# Editing a nanobody against a Rhodococcus ArsR-family regulator

The target was an ArsR-family DNA-binding transcriptional regulator from Rhodococcus. All structures were predicted, and every outcome was computed from those models rather than measured.

Target sequence: MPEQHTEIRRPSLPLADVLKALGDPTRLEIIRQMSVDGEVACTTLEKTLHVSKATISYHIKTLHNVDLVTIRKEGRFYFYALRADALEAYVPGFSAHLRTLPRI

Starting nanobody (VHH): QVQLQESGGGLVQAGGSLRLSCAASGSLSGINTMGWYRQAPGKQRELVAAITNLGSTNYANSVKGRFTISRDNAANTVYLQMNSLKPEDTAVYYCNVIRFGDDGSLEDYWGQGTQVTVSS

Numbering is sequential along each chain, not by an antibody scheme.

In the starting model, the binder's CDR3 gathered I98, F100 and L106 around target I71, while D108 formed a salt bridge with target K73. CDR1 met the target helix bearing H64, and CDR2 faced target loop residue D67. Framework residues Y37 and L47 reached the target strand at K73 and R72.

## Trial 1: T52L/I98W

T52 in CDR2 hydrogen-bonded to target D67, and I98 lay against target I71, R72 and Y78. Editing both brought a large predicted loss, and the binder could not be placed reliably. Leucine cannot supply that hydrogen bond, and tryptophan may have crowded the strand; either could have been responsible.

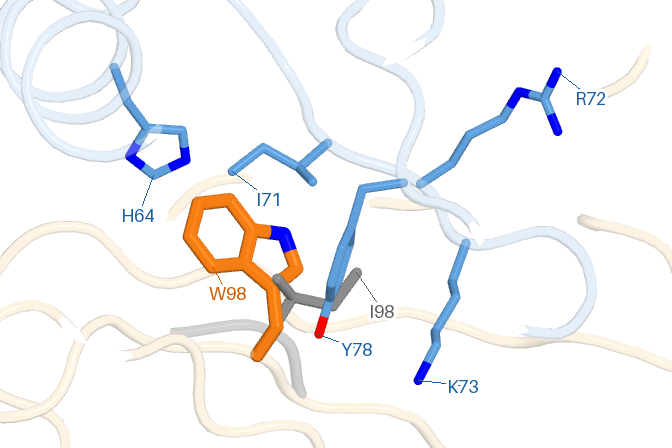
I98W overlaid on the earlier pose near target I71, R72 and Y78, with the old side chain gray, the new orange and target residues blue. These views use one predicted model apiece and draw its polar contacts as dashes; the text follows the consensus of the predictions, so the two can differ.

## Trial 2: F100R

F100 nestled among target I60, K61, H64 and I71. With arginine, predicted affinity decreased sharply, leaving no dependable pose. A flexible cation probably suited neither the two isoleucines nor the neighboring lysine.

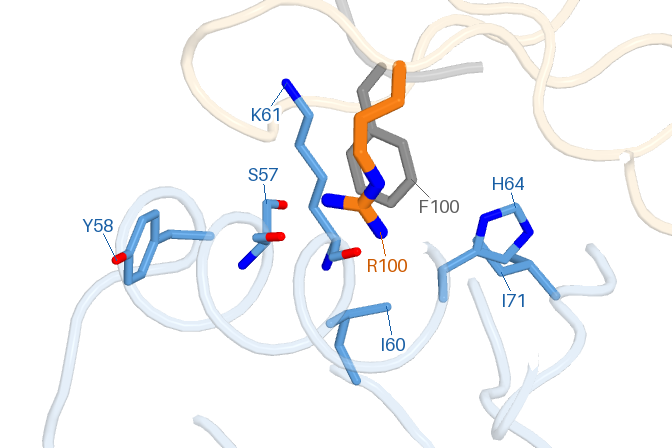
F100R overlaid on the earlier pose near target I60, K61, H64 and I71.

## Trial 3: T52N

This edit exchanged the hydroxyl bonded to target D67 for an amide. Predicted affinity increased, and the variant became the running best. N52 kept the bond, while binder G104 gained a backbone hydrogen bond to target S57 and binder W110 met target K73. Asparagine's longer reach may have let the binder settle more comfortably.

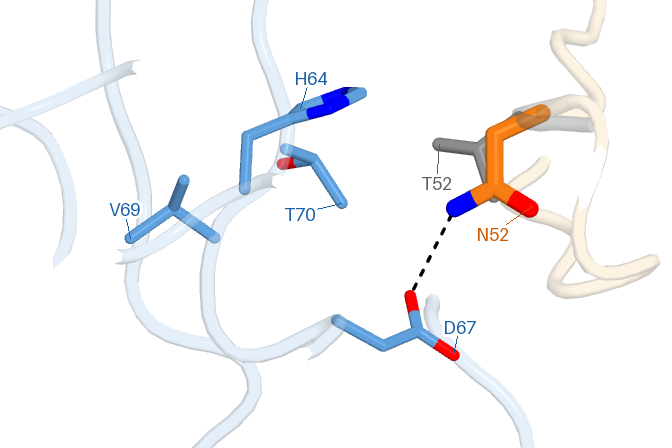
T52N beside target H64, D67, V69 and T70.

## Trial 4: I31V/G104N

I31 in CDR1 touched target K61, H64 and N65, and G104 in CDR3 bonded through its backbone to target S57. The pair was computed to be favorable and was carried forward. V31 gave up target N65, while N104 kept the backbone bond, leaned on target Y58 and hydrogen-bonded to target K61. Extra contact with the helix may have helped, though neither edit was tested alone.

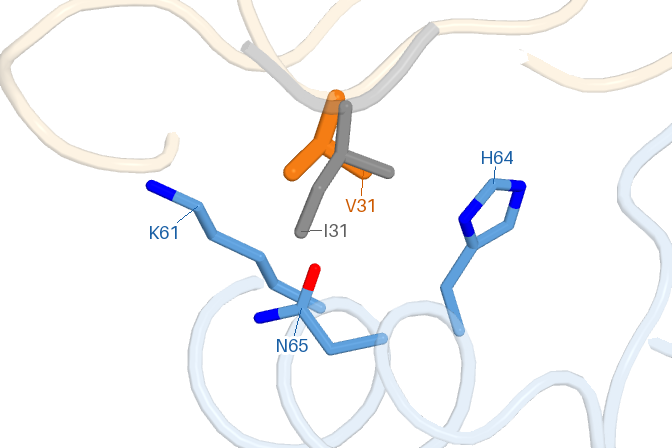
I31V beside target K61, H64 and N65.

## Trial 5: Y59P/N104F

Y59 in CDR2 grazed target Q4, and N104 engaged target S57, Y58 and K61. The edits were expected to reduce affinity greatly and were dropped. P59 made no lasting contact, and F104 rested on target Y58 and K61 without the hydrogen bond to the lysine. Proline may have strained the backbone, or phenylalanine may have been too bulky.

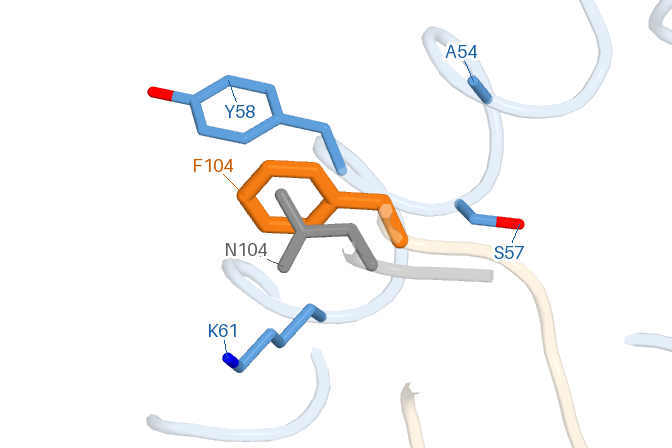
N104F beside target A54, S57, Y58 and K61.

## Trial 6: G101L

G101 in CDR3 had no consistent target partner. Leucine gave a predicted loss, so the running best stood. L101 only brushed target K61, which lost its contact with binder V31. In this background, replacing glycine may have disturbed the loop for little return.

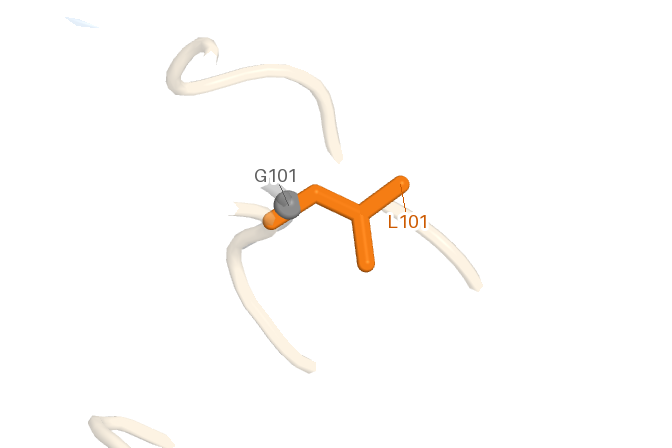
G101L, with no target residue close enough to draw.

## Trial 7: N53D

N53 in CDR2 lightly touched target H64. Aspartate was computed to be strongly unfavorable. D53 found no stable partner, and binder V31, N52 and N58 lost packing against target K61, H64 and T70, respectively, despite gains elsewhere. Adding negative charge to a loop facing target D67 may have unsettled it.

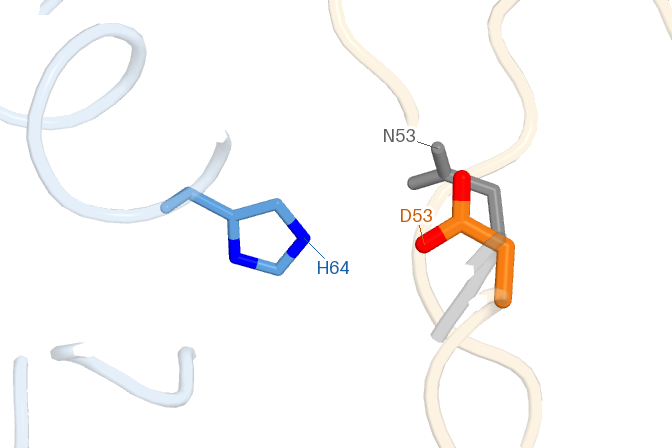
N53D beside target H64.

## Trial 8: S56Q/Y59I/E107R

S56 in CDR2 hydrogen-bonded to target R9 and D67, while Y59 and CDR3's E107 skimmed target Q4 and Y78. Predicted affinity decreased steeply, and no reliable pose emerged. Glutamine may have been too long, although the other edits, including a charge reversal, could equally have contributed.

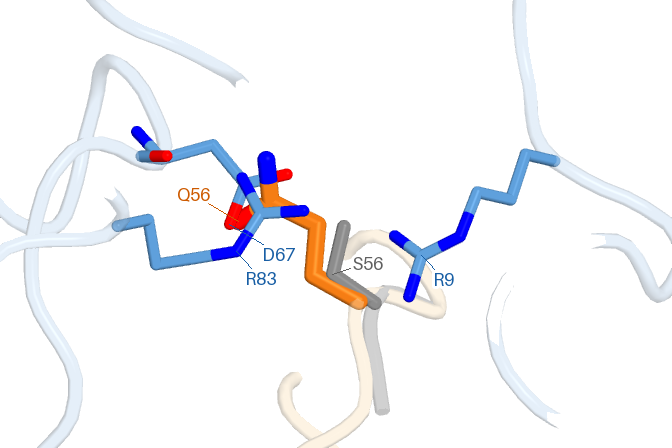
S56Q overlaid on the earlier pose near target R9, D67 and R83.

## Trial 9: I98V/F100G/L106Y

I98 and F100 shared target I71, and L106 lay against target Y78 and Y80. The result was a large predicted loss, with the binder's placement uncertain. Removing the phenyl ring and shortening I98 probably hollowed out the hydrophobic cluster beyond what tyrosine could offset.

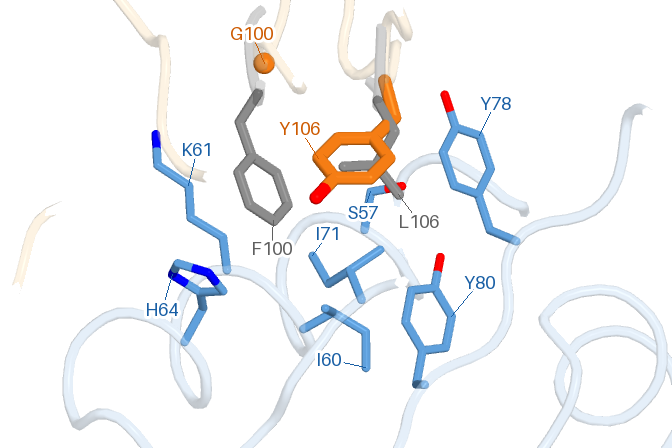
L106Y and F100G overlaid on the earlier pose near target I60, I71, Y78 and Y80.

## Trial 10: N53H/S56E

N53 sat at the edge of target H64, and S56 bridged target R9 and D67. These edits were expected to reduce affinity severely, and the model offered no trustworthy contacts. Repulsion between glutamate and target D67 was plausible, but histidine's part remained unknown.

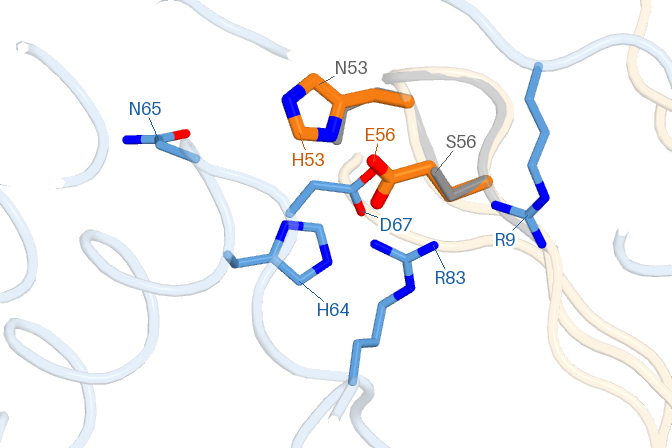
S56E and N53H overlaid on the earlier pose near target R9, H64 and D67.

## Trial 11: S56D/N58K

S56 still bonded to target R9 and D67, while nearby N58 rested on target T70. The pair was computed to be highly unfavorable, without a convincing pose. Aspartate may have been repelled by target D67, or lysine by target R83.

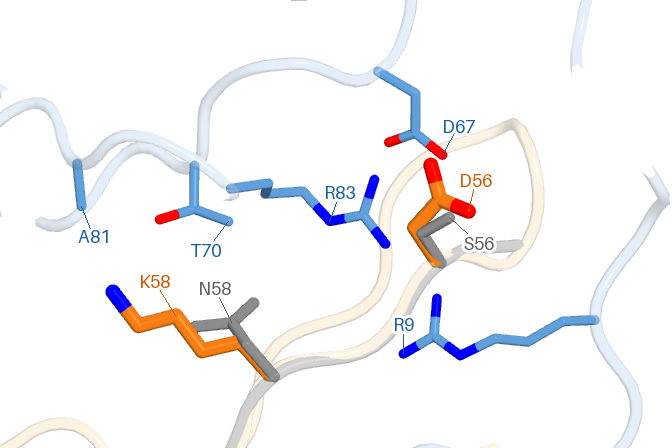
S56D and N58K overlaid on the earlier pose near target R9, D67, T70 and R83.

## Trial 12: R99D/N104G

R99 in CDR3 made no persistent contact, whereas N104 met target S57, Y58 and K61. Predicted affinity was essentially unchanged, and the running best stayed. G104 only grazed the helix, but new hydrogen bonds joined binder N53 to target H64 and the binder's G101 backbone to target K61. These may have compensated, or N104's side chain may have mattered little.

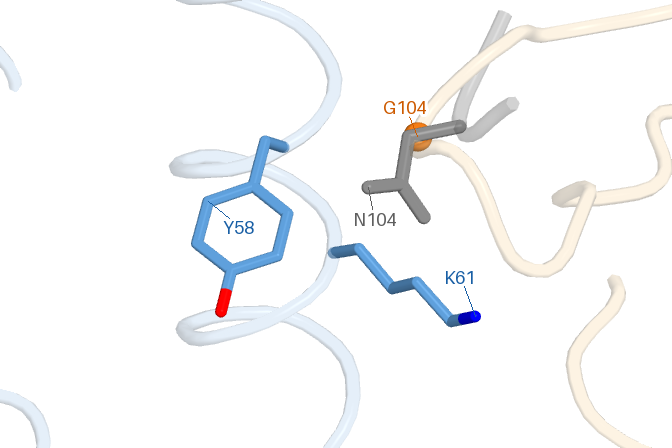
N104G beside target Y58 and K61.

## Trial 13: T33G/N58S/F100G

T33 in CDR1 brushed target H64 and I71, N58 touched target T70, and F100 spanned target I60, K61, H64 and I71. Shrinking all three caused a large predicted loss and left the pose unresolved. Losing the ring was a likely contributor, given trial 2.

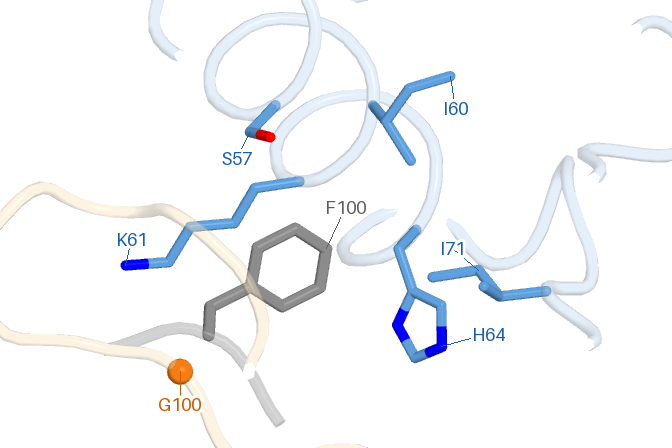
F100G overlaid on the earlier pose near target I60, K61, H64 and I71.

## Trial 14: N32S/S56G/G101L

N32 in CDR1 scarcely reached target H64, S56 bonded to target R9 and D67, and G101 lacked a regular partner. The combination was expected to enhance affinity and became the running best.

The pose shifted, with the S32 and G56 backbones hydrogen-bonding to target H64 and D67, respectively. Binder T33 gained bonds to target H64 and the target's I71 backbone. Smaller side chains may have allowed a closer approach. L101, unfavorable alone, held no steady contact and may simply have been tolerated here.

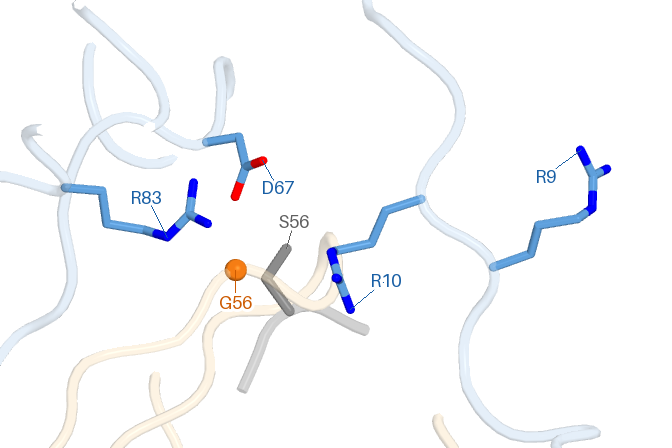
S56G beside target R9, R10, D67 and R83.

## Trial 15: N52Q/G55W

N52 touched target H64 and bonded to target D67 and the V69 backbone, while G55 just reached target I8. Predicted affinity decreased greatly. In a shifted pose, Q52 traded its bond to target D67 for one to H64, and W55 pressed against target R9 and D67. Binder V31 and T33 lost contacts with the helix, suggesting that added CDR2 bulk displaced CDR1.

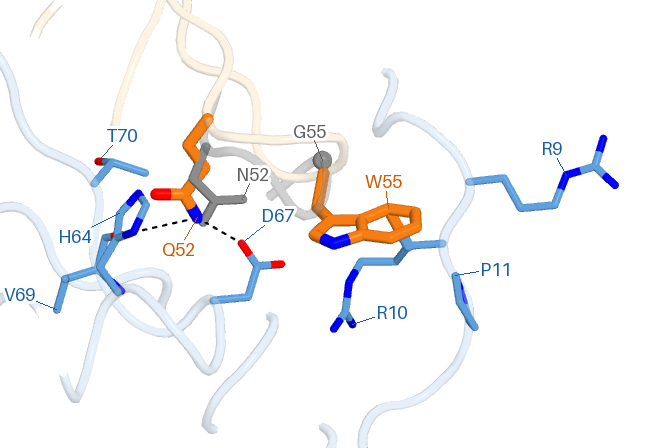
N52Q and G55W beside target R9, H64, D67 and V69.

## Trial 16: L54I/I98L

L54 in CDR2 lay on target V66 and D67, and I98 on target I71, R72 and Y78. Swapping isomers produced a large predicted loss. I54 added target P11 and L13, but L98 kept only target I71, and binder V31 and S32 lost their helix contacts. Branching probably mattered at one or both positions, since size was unchanged.

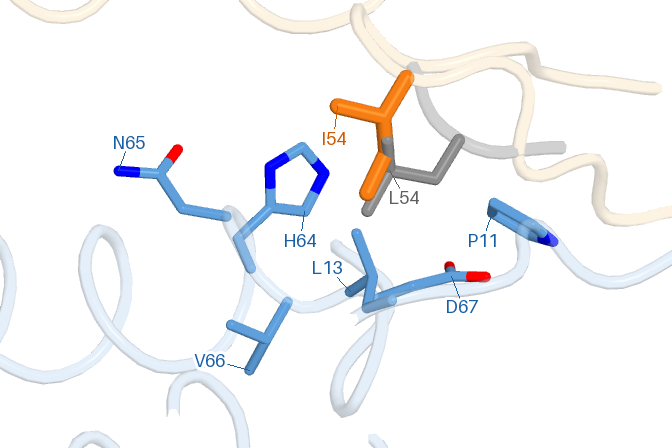
L54I beside target P11, L13, V66 and D67.

## The resulting design

The overall best came from trial 14 and carried I31V/N32S/T52N/S56G/G101L/G104N. It showed a large predicted gain over the start, with a confidently modelled interface.

Final sequence: QVQLQESGGGLVQAGGSLRLSCAASGSLSGVSTMGWYRQAPGKQRELVAAINNLGGTNYANSVKGRFTISRDNAANTVYLQMNSLKPEDTAVYYCNVIRFLDDNSLEDYWGQGTQVTVSS

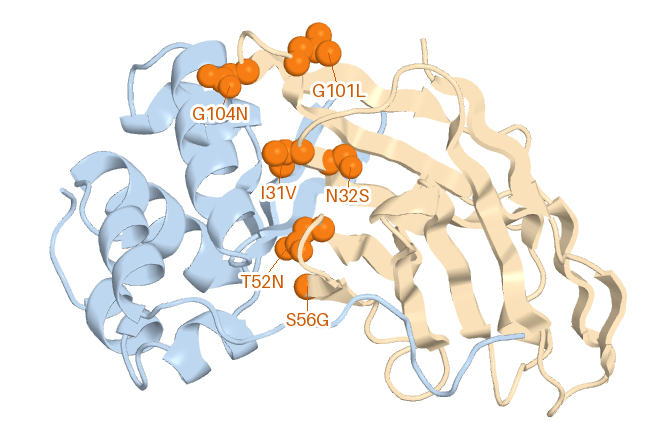
The final complex, with the target pale blue, the binder pale orange and side chains differing from the start as orange spheres.

## What this target wants

The predictions favored a hydrophobic CDR3 cluster of I98, F100 and L106 covering target I60, I71, Y78 and Y80. Beside it, acidic binder D108 paired with target K73, and framework Y37 and L47 met the same strand, though these three were never varied.

Around target H64 and D67, the models preferred compact binder residues: V31 and L54 for packing, T33 and N52 for side-chain hydrogen bonds, and S32 and G56 for backbone bonds. Only N52 was isolated as a gain. Binder position 104 accommodated asparagine or glycine.

The predictions argued most directly against arginine at binder position 100 and aspartate at 53. Combined edits also cautioned against removing the F100 ring, reshaping I98, or putting bulky or acidic side chains in CDR2 near target D67.